# A minibinder at the strand edge of a DeoR-family fructose operon repressor

The surface covered by the binder consisted of an accessible β-strand near the target's C-terminus, an adjoining hydrophobic patch and a rim of charged side chains. It belonged to the DeoR-family transcriptional repressor of the fructose operon from Bacilli, and the binder was a miniprotein of 66 residues. All structures and binding effects described here were predicted by computation, not measured in a laboratory.

Target sequence: MLTEERHRYILDLLEEKDTVSVQEITEKLNHSESTVRRDLTQLESQQKLVRVHGGAKKRRRPSEEASMEEKTVKFSHSKDRIAQFAASLVEDNDVIYVDAGSTTFAMIPYLKDRPVTVVTNGVPHASLLADLHIETILLGGKIKQRTKAIIGPLTEQSLSRMYFTKAFMGMNGISVEYGLTTPDVEEASVKERAIRQANEPYILADSSKFGEVDFVKVADVEDCVLITDHLPQSSRKLTDITKVIEVQA

Starting binder: MEMSEAEKRALVEATGVEIPTAKGATMTVDPDNKVTVRIKDGDSEEEIVVENATREQIRALVRGMR

Predicted complex (target, then binder):
Amino acid sequence: MLTEERHRYILDLLEEKDTVSVQEITEKLNHSESTVRRDLTQLESQQKLVRVHGGAKKRRRPSEEASMEEKTVKFSHSKDRIAQFAASLVEDNDVIYVDAGSTTFAMIPYLKDRPVTVVTNGVPHASLLADLHIETILLGGKIKQRTKAIIGPLTEQSLSRMYFTKAFMGMNGISVEYGLTTPDVEEASVKERAIRQANEPYILADSSKFGEVDFVKVADVEDCVLITDHLPQSSRKLTDITKVIEVQA
Amino acid sequence: MEMSEAEKRALVEATGVEIPTAKGATMTVDPDNKVTVRIKDGDSEEEIVVENATREQIRALVRGMR
Repeated sequence: MLTEERHRYILDLLEEKDTVSVQEITEKLNHSESTVRRDLTQLESQQKLVRVHGGAKKRRRPSEEASMEEKTVKFSHSKDRIAQFAASLVEDNDVIYVDAGSTTFAMIPYLKDRPVTVVTNGVPHASLLADLHIETILLGGKIKQRTKAIIGPLTEQSLSRMYFTKAFMGMNGISVEYGLTTPDVEEASVKERAIRQANEPYILADSSKFGEVDFVKVADVEDCVLITDHLPQSSRKLTDITKVIEVQA
Repeated sequence: MEMSEAEKRALVEATGVEIPTAKGATMTVDPDNKVTVRIKDGDSEEEIVVENATREQIRALVRGMR
């Protein structure tokens, strides 16, 4: 076996297993331990792996896990498809609720030049809506610093006096058994109220939200229509309970 | 080229006729605006396909799913 072929095999094994021993490599390649140790030393000098006691492990760089850029691009495409479709459901002269969150935020550019009124509890949402000259009502209340969502009894009191033709909601967990869930009690209260005030409540969620259960129940699944990029096979029972819209790539 | 029976049905429903009410349904929207609606009726499943659906047709189908 050529040295280059042997080196390729060692690196492929590390991609699969993360860590391998000299003994394991020796057995698989049918070469001496001295040959394998020399190979590992050579590959380490080329910065292609890290030597450890009795073997080698995959060289990890700060970017070797799925990069933030790769994850951001993938979720950005999914969020954009969901958001564009959701915006297409909006009709002229609608009064809509747009929940705080990144998927709902992606809807806002698609509302430009539409004769609609938007009510929101998202500080970034209200800012962009105003920049686009869209008629906007920002709910008052406490700003949750991490999410920049507006929450609390003032927010809920305002919501209780409003009615929406459509609501576009983010959600953290969607479960057949446990319903629609989110981790924060105060955000859950605002989401639940907004859903109740809407004639047509829509949940905007990528595939990662299905089968997840978070701390607080927001609403029953059957009360909302689900908009997603992909409904996992393990969650197909949702189609027996409510309406699911898959916006495909 | 003739419209399929599913396409004829979807066009009729896009004009404001409600799709029969069902607890659950699915809609798949392709990048080419091909829309497939599947509605469960007991042990059977009805399928409606609209090629090159307009925004108005999509909204009508969504309302009919409700």

In the starting model, the binder's first strand paired with the target through backbone hydrogen bonds from Ala25, Met27 and Val29 to target Thr242, Val244, Glu246 and Gln248. The binder's second helix lay across target Phe85, Leu89, Tyr202 and Ile245. Throughout, residues numbered up to 66 are the binder's, and higher numbers are the target's. Each variant was made from and compared with the reference, the best design up to that point.

## The paired strand and the second helix

The first variant changed Lys23 to Glu in the loop before the paired strand, where the lysine had only grazed target Asp240, Ile241, Thr242 and Lys243. Predicted affinity fell. The glutamate brushed Asp240 and Lys243, and the backbone of neighbouring Ala22 lost its hydrogen bond to Lys243, suggesting that the swap had unsettled the loop.

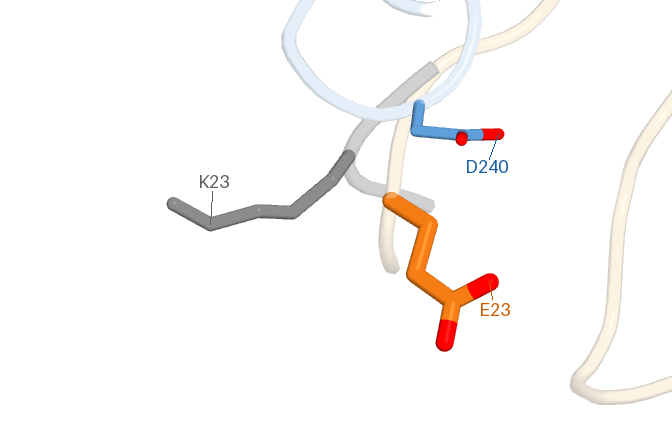
Lys23 to Glu near target Asp240, with the old binder laid onto the new pose; the old side chain is gray, the new one orange and target residues blue. Each close-up shows one of several predicted models, with close polar atoms joined by dashes; the text counts only contacts that most of the models share.

Two swaps came together next, Ala25 to Glu and Pro31 to Thr. Ala25 had paired with target Thr242 and Val244, while Pro31 had rested against Ala249. Predicted affinity fell, and the binder could no longer be placed reliably. Either end of the strand pairing might have been disturbed.

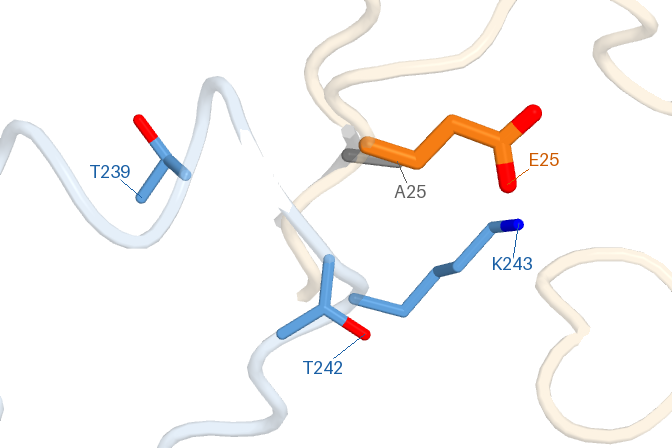
Ala25 to Glu beside target Thr239, Thr242 and Lys243, with the variant laid onto the earlier pose.

In the second helix, Arg59 to Pro replaced a residue that hydrogen-bonded to the target backbone at Ser88 and Val90 and lay against Leu89 and Glu91, near the like charge of Arg114. Predicted affinity fell sharply, and no dependable binding arrangement emerged. Proline could not supply those hydrogen bonds and probably also distorted the helix.

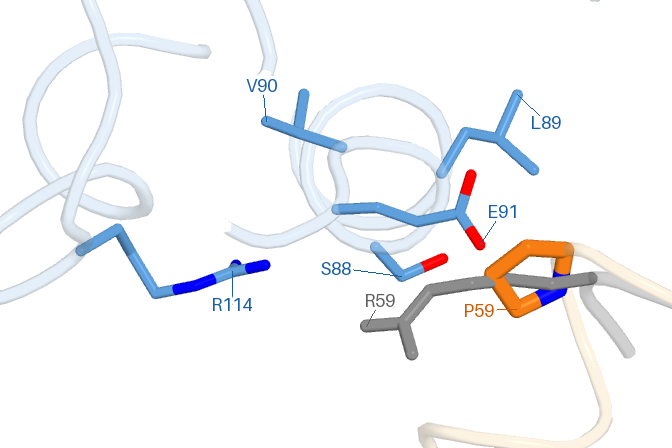
Arg59 to Pro with target Ser88, Leu89, Val90, Glu91 and Arg114.

Ala25 to Leu changed only the residue paired with target Thr242 and Val244. The result was a fall in predicted affinity. Leucine packed against Lys243, but the backbone bonds at this position disappeared, as did the bond from Ala22 to Lys243. The larger side chain apparently kept the strands from closing together.

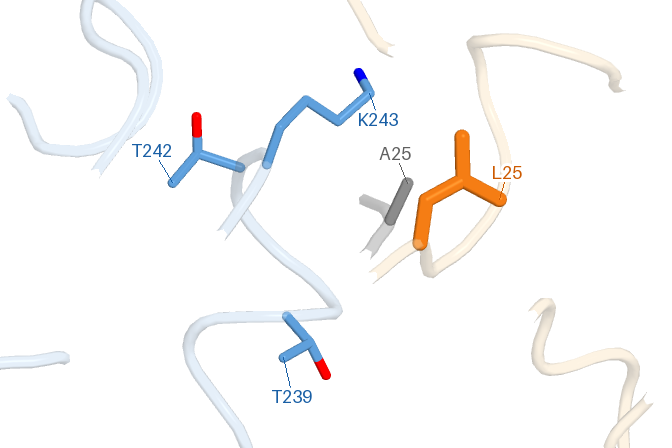
Ala25 to Leu with target Thr239, Thr242 and Lys243.

Lys23 to Arg kept the positive charge on the loop residue that skimmed target Asp240 through Lys243. Predicted affinity fell. Arginine found no stable partner, and Ala22 again lost its bond to Lys243. Since both charges had now had this effect, loop geometry seemed a likelier cause than electrostatics.

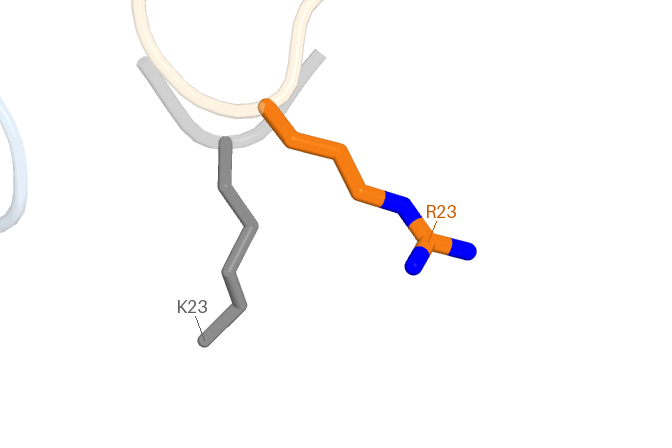
Lys23 to Arg, with the old binder laid onto the new pose and no target residue near enough to draw.

At the start of the strand, Gly24 to Lys added a long side chain where glycine had lightly touched target Thr239 through Thr242. This variant's predicted affinity fell. Lysine packed against Asp240 and Ile241 and hydrogen-bonded to the Asp240 backbone, but Ala25 lost its pairing with Thr242. The new contacts probably did not repay that loss.

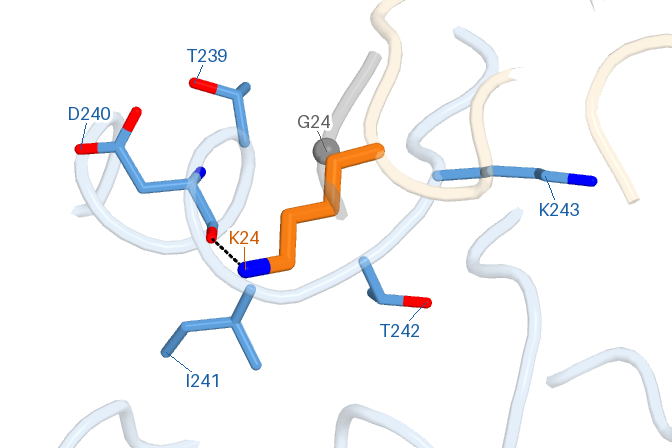
Gly24 to Lys with target Thr239 through Lys243.

Arg63 to Ile replaced the helix residue that formed a salt bridge with target Glu91. A large fall in predicted affinity followed, and the binder's position became uncertain. Isoleucine cannot pair with a carboxylate and suits helices less well than arginine, so both charge and shape may have mattered.

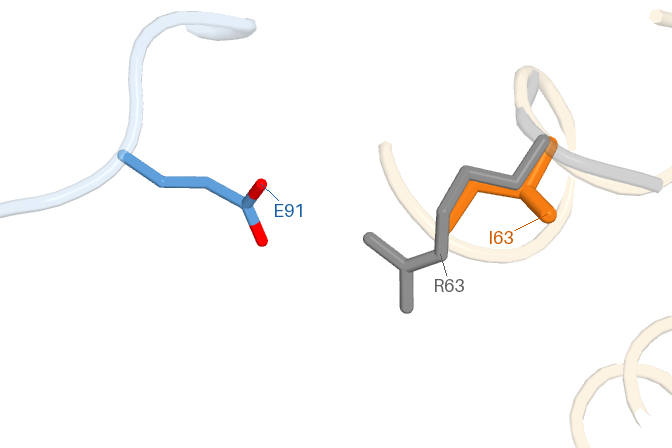
Arg63 to Ile with target Glu91.

Lys23 to Glu was then combined with Met65 to Phe. Lys23 had been at the margin of the interface, whereas Met65 had packed against target Lys243 and bonded to it through its backbone. Predicted affinity fell, with no trustworthy placement of the binder. Because the glutamate had been unfavourable alone, the effect of phenylalanine remained unknown.

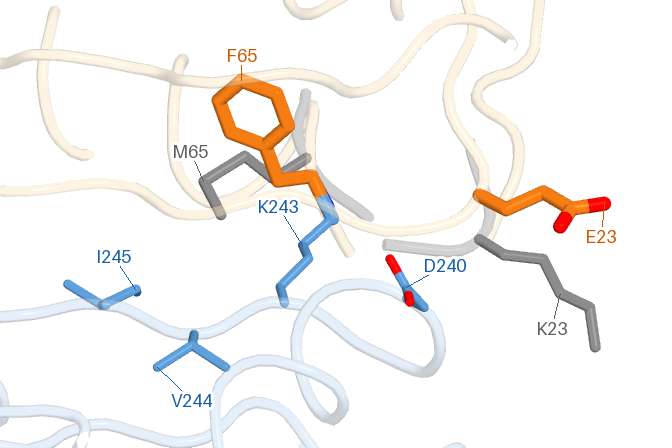
Met65 to Phe and Lys23 to Glu with target Asp240, Lys243, Val244 and Ile245.

Gly24 to Ala added a methyl group to the residue lying loosely beside target Thr239 through Thr242. Predicted affinity rose, and this variant became the reference. In this model alanine only brushed Lys243, so its contacts did not explain the gain. It may have stiffened the start of the strand while remaining small enough to preserve the pairing.

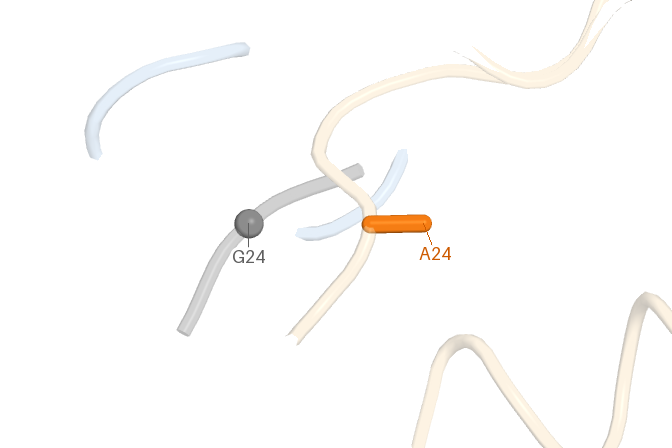
Gly24 to Ala, with the old binder laid onto the new pose and no target residue near enough to draw.

Further along the strand, Thr28 to Ile was paired with Asp30 to Arg. Thr28 had rested on target Gln248, which Asp30 scarcely reached. Predicted affinity rose, and both swaps joined Ala24 in the reference. The contacts at both positions were essentially unchanged. Isoleucine's preference for strands or the charge reversal in the vicinity of target Glu246 may have helped, but neither swap was tested alone.

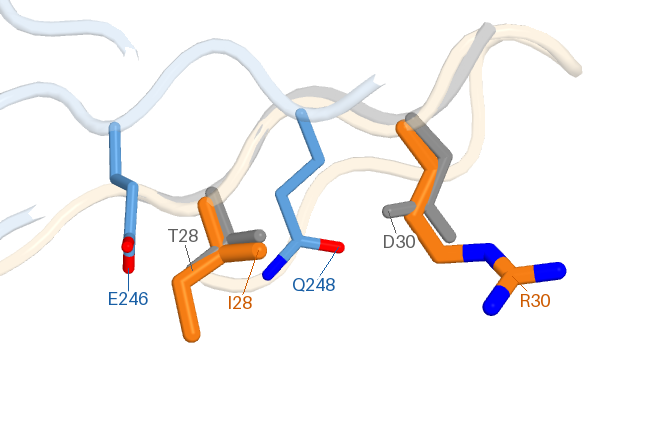
Thr28 to Ile and Asp30 to Arg with target Glu246 and Gln248.

## The binder's C-terminus and the start of the strand

Arg66 to Asp reversed the charge of the terminal side chain. In the current reference, Arg66 packed against target Glu200, formed a salt bridge with it and bonded through its backbone to Lys243. Predicted affinity fell. Aspartate kept only a faint contact with Lys243, and Val62 came away from Leu89. A short acidic side chain was probably a poor neighbour for Glu200.

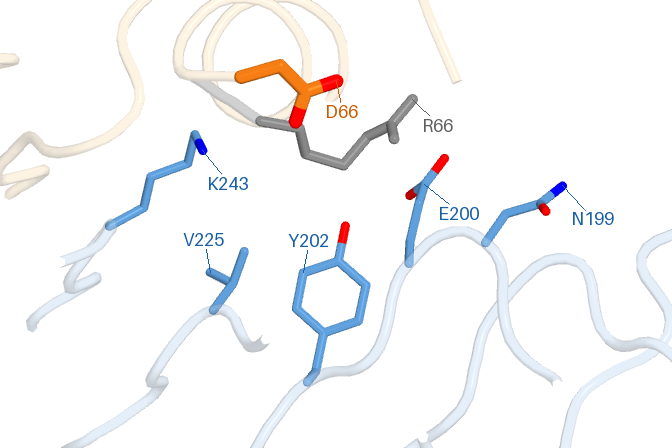
Arg66 to Asp with target Asn199, Glu200, Tyr202, Val225 and Lys243.

Another variant joined Lys23 to Arg with Val62 to Ala. The lysine had skimmed target Ile241 through Lys243, and the valine had sat on Leu89, Tyr202 and Ile245. Together they brought a fall in predicted affinity. Arg23 made only glancing contacts, and Ala62 hardly reached the hydrophobic patch. Lost packing was a plausible cause, although Arg23 had also been unfavourable alone.

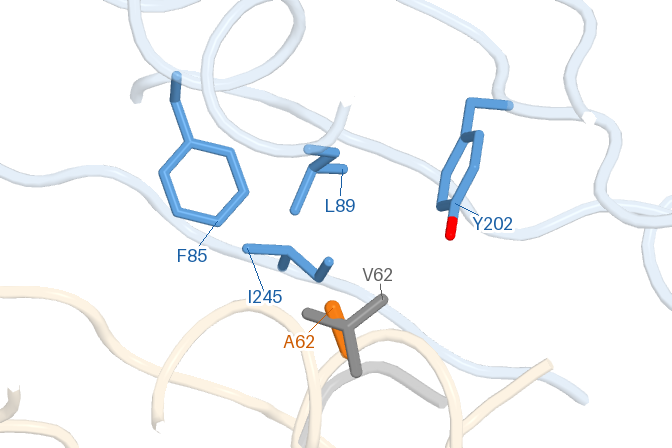
Val62 to Ala with target Phe85, Leu89, Tyr202 and Ile245.

Ala24 to Lys replaced an alanine that, in the current reference, lay against target Asp240, Ile241 and Thr242. Predicted affinity fell. Lysine again packed against Asp240 and bonded to its backbone, while Ala25 lost its pairing with Thr242 and Thr26 left Thr239. The recurrence suggested that lysine here loosened the adjoining strand.

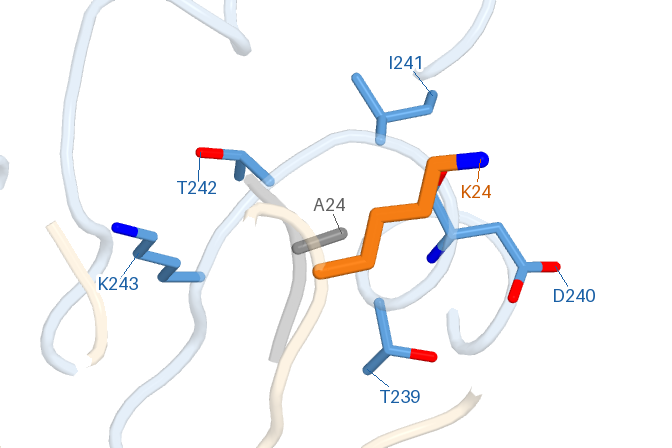
Ala24 to Lys with target Thr239 through Lys243.

Arg66 to Trp put an aromatic residue in place of the terminal partner of target Glu200 and Lys243. Predicted affinity rose, and the swap was carried into the reference. Tryptophan packed against Glu200, Pro201, Tyr202, Cys224 and Val225 and hydrogen-bonded to Tyr202. Met65 gained contact with Ile245, although Ala22 lost its bond to Lys243. Covering this largely nonpolar surface with a broad ring appeared to be worth more than the salt bridge.

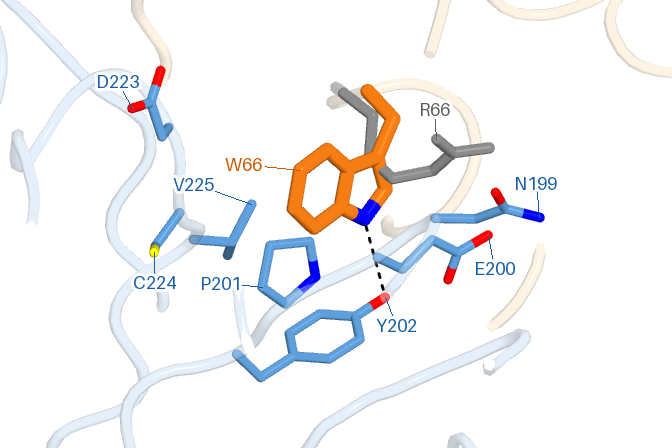
Arg66 to Trp with target Asn199 through Tyr202 and Asp223 through Val225.

## The middle of the strand and the flanking loops

Met27 to Trp was made together with Arg63 to Gly. Met27 had paired with target Val244 and Glu246 and touched Ile245, while Arg63 now bridged to Glu91 and Glu200, close to Lys166. Predicted affinity fell steeply. Trp27 kept the methionine's contacts, but Gly63 held none steadily, and the binder shifted, drawing Ala24 off Asp240 and Ile241. A new salt bridge from Glu7 to Lys243 came with an approach of like charges, Arg38 and Arg236. Loss of the Arg63 bridges would fit the earlier isoleucine result, though the bulk of Trp27 may have contributed.

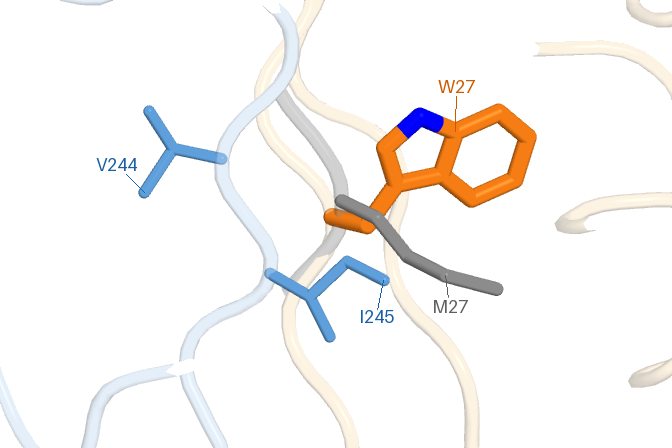
Met27 to Trp with target Val244 and Ile245.

Lys23 to Arg was made alone in this reference, where the lysine still grazed target Ile241, Thr242 and Lys243. Predicted affinity was about unchanged, and the reference kept its lysine. Arginine made the same light contacts. The Ala22 bond that this swap had once broken was already absent, which may explain why it was now tolerated.

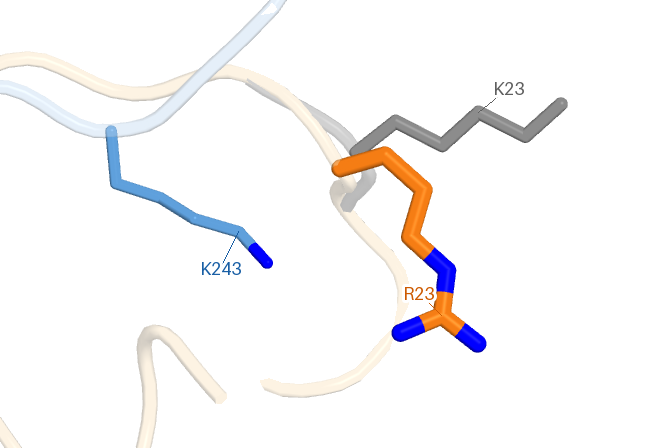
Lys23 to Arg with target Lys243.

Thr26 to Leu changed a strand residue that rested on target Thr239. Predicted affinity fell. Leucine packed instead against Ile137, the binder shifted, and the Arg63 salt bridge to Glu91 was lost, along with a contact between Met1 and Asn199. Reaching the new hydrophobic partner may have pulled the helix out of position.

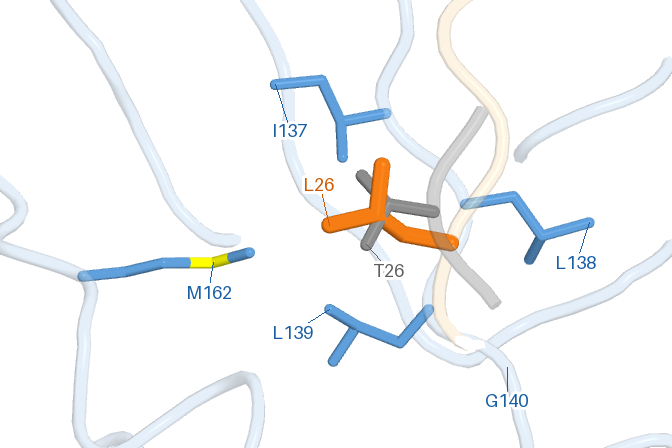
Thr26 to Leu with target Ile137, Leu138, Leu139, Gly140 and Met162, with the old binder laid onto the new pose.

Ala22 to Leu was combined with Trp66 to Arg. Ala22 had only brushed target Lys243, whereas Trp66 had covered the surface around Tyr202 and Val225. The fall in predicted affinity was large. Leu22 remained marginal, Arg66 engaged only Lys243, and Met65 lost contact with Ile245. Removing the tryptophan probably accounted for part of the fall, but the leucine's share could not be separated.

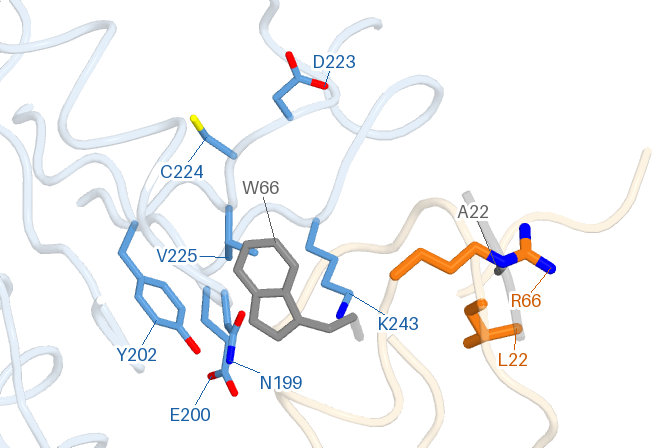
Trp66 to Arg and Ala22 to Leu with target Asn199, Glu200, Tyr202, Asp223, Cys224, Val225 and Lys243.

## The interface as a whole

The best design carried Gly24 to Ala, Thr28 to Ile, Asp30 to Arg and Arg66 to Trp. Its predicted affinity had risen far above that of the starting binder, and its interface was modelled with confidence.

Final binder: MEMSEAEKRALVEATGVEIPTAKAATMIVRPDNKVTVRIKDGDSEEEIVVENATREQIRALVRGMW

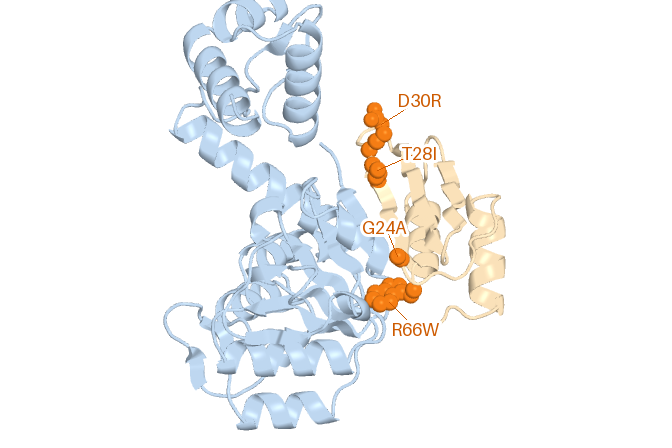
The final complex, with the target pale blue, the binder pale orange and the side chains that differ from the start as orange spheres.

The predictions favoured a binder that kept residues 25, 27 and 29 paired, backbone to backbone, with target Thr242 through Gln248. Small side chains suited the start of that strand, with alanine preferred at both 24 and 25. Isoleucine at 28 and arginine at 30 were favoured as a pair. On the helix, the preferred arrangement placed hydrophobic Ile58 and Val62 over target Phe85, Leu89, Tyr202 and Ile245, with Arg59 bonding to the target backbone and Arg63 meeting Glu91 and Glu200. At position 66, tryptophan against Tyr202 and Val225 did better than either charged residue.

The predictions argued against proline at 59, removal of the arginine at 63, acidic residues at 23 or 66 and, less certainly, a smaller side chain at 62. They also disfavoured lysine at 24 and leucine at 25 or 26, each of which gained a local contact at the expense of strand pairing or the binder's overall placement.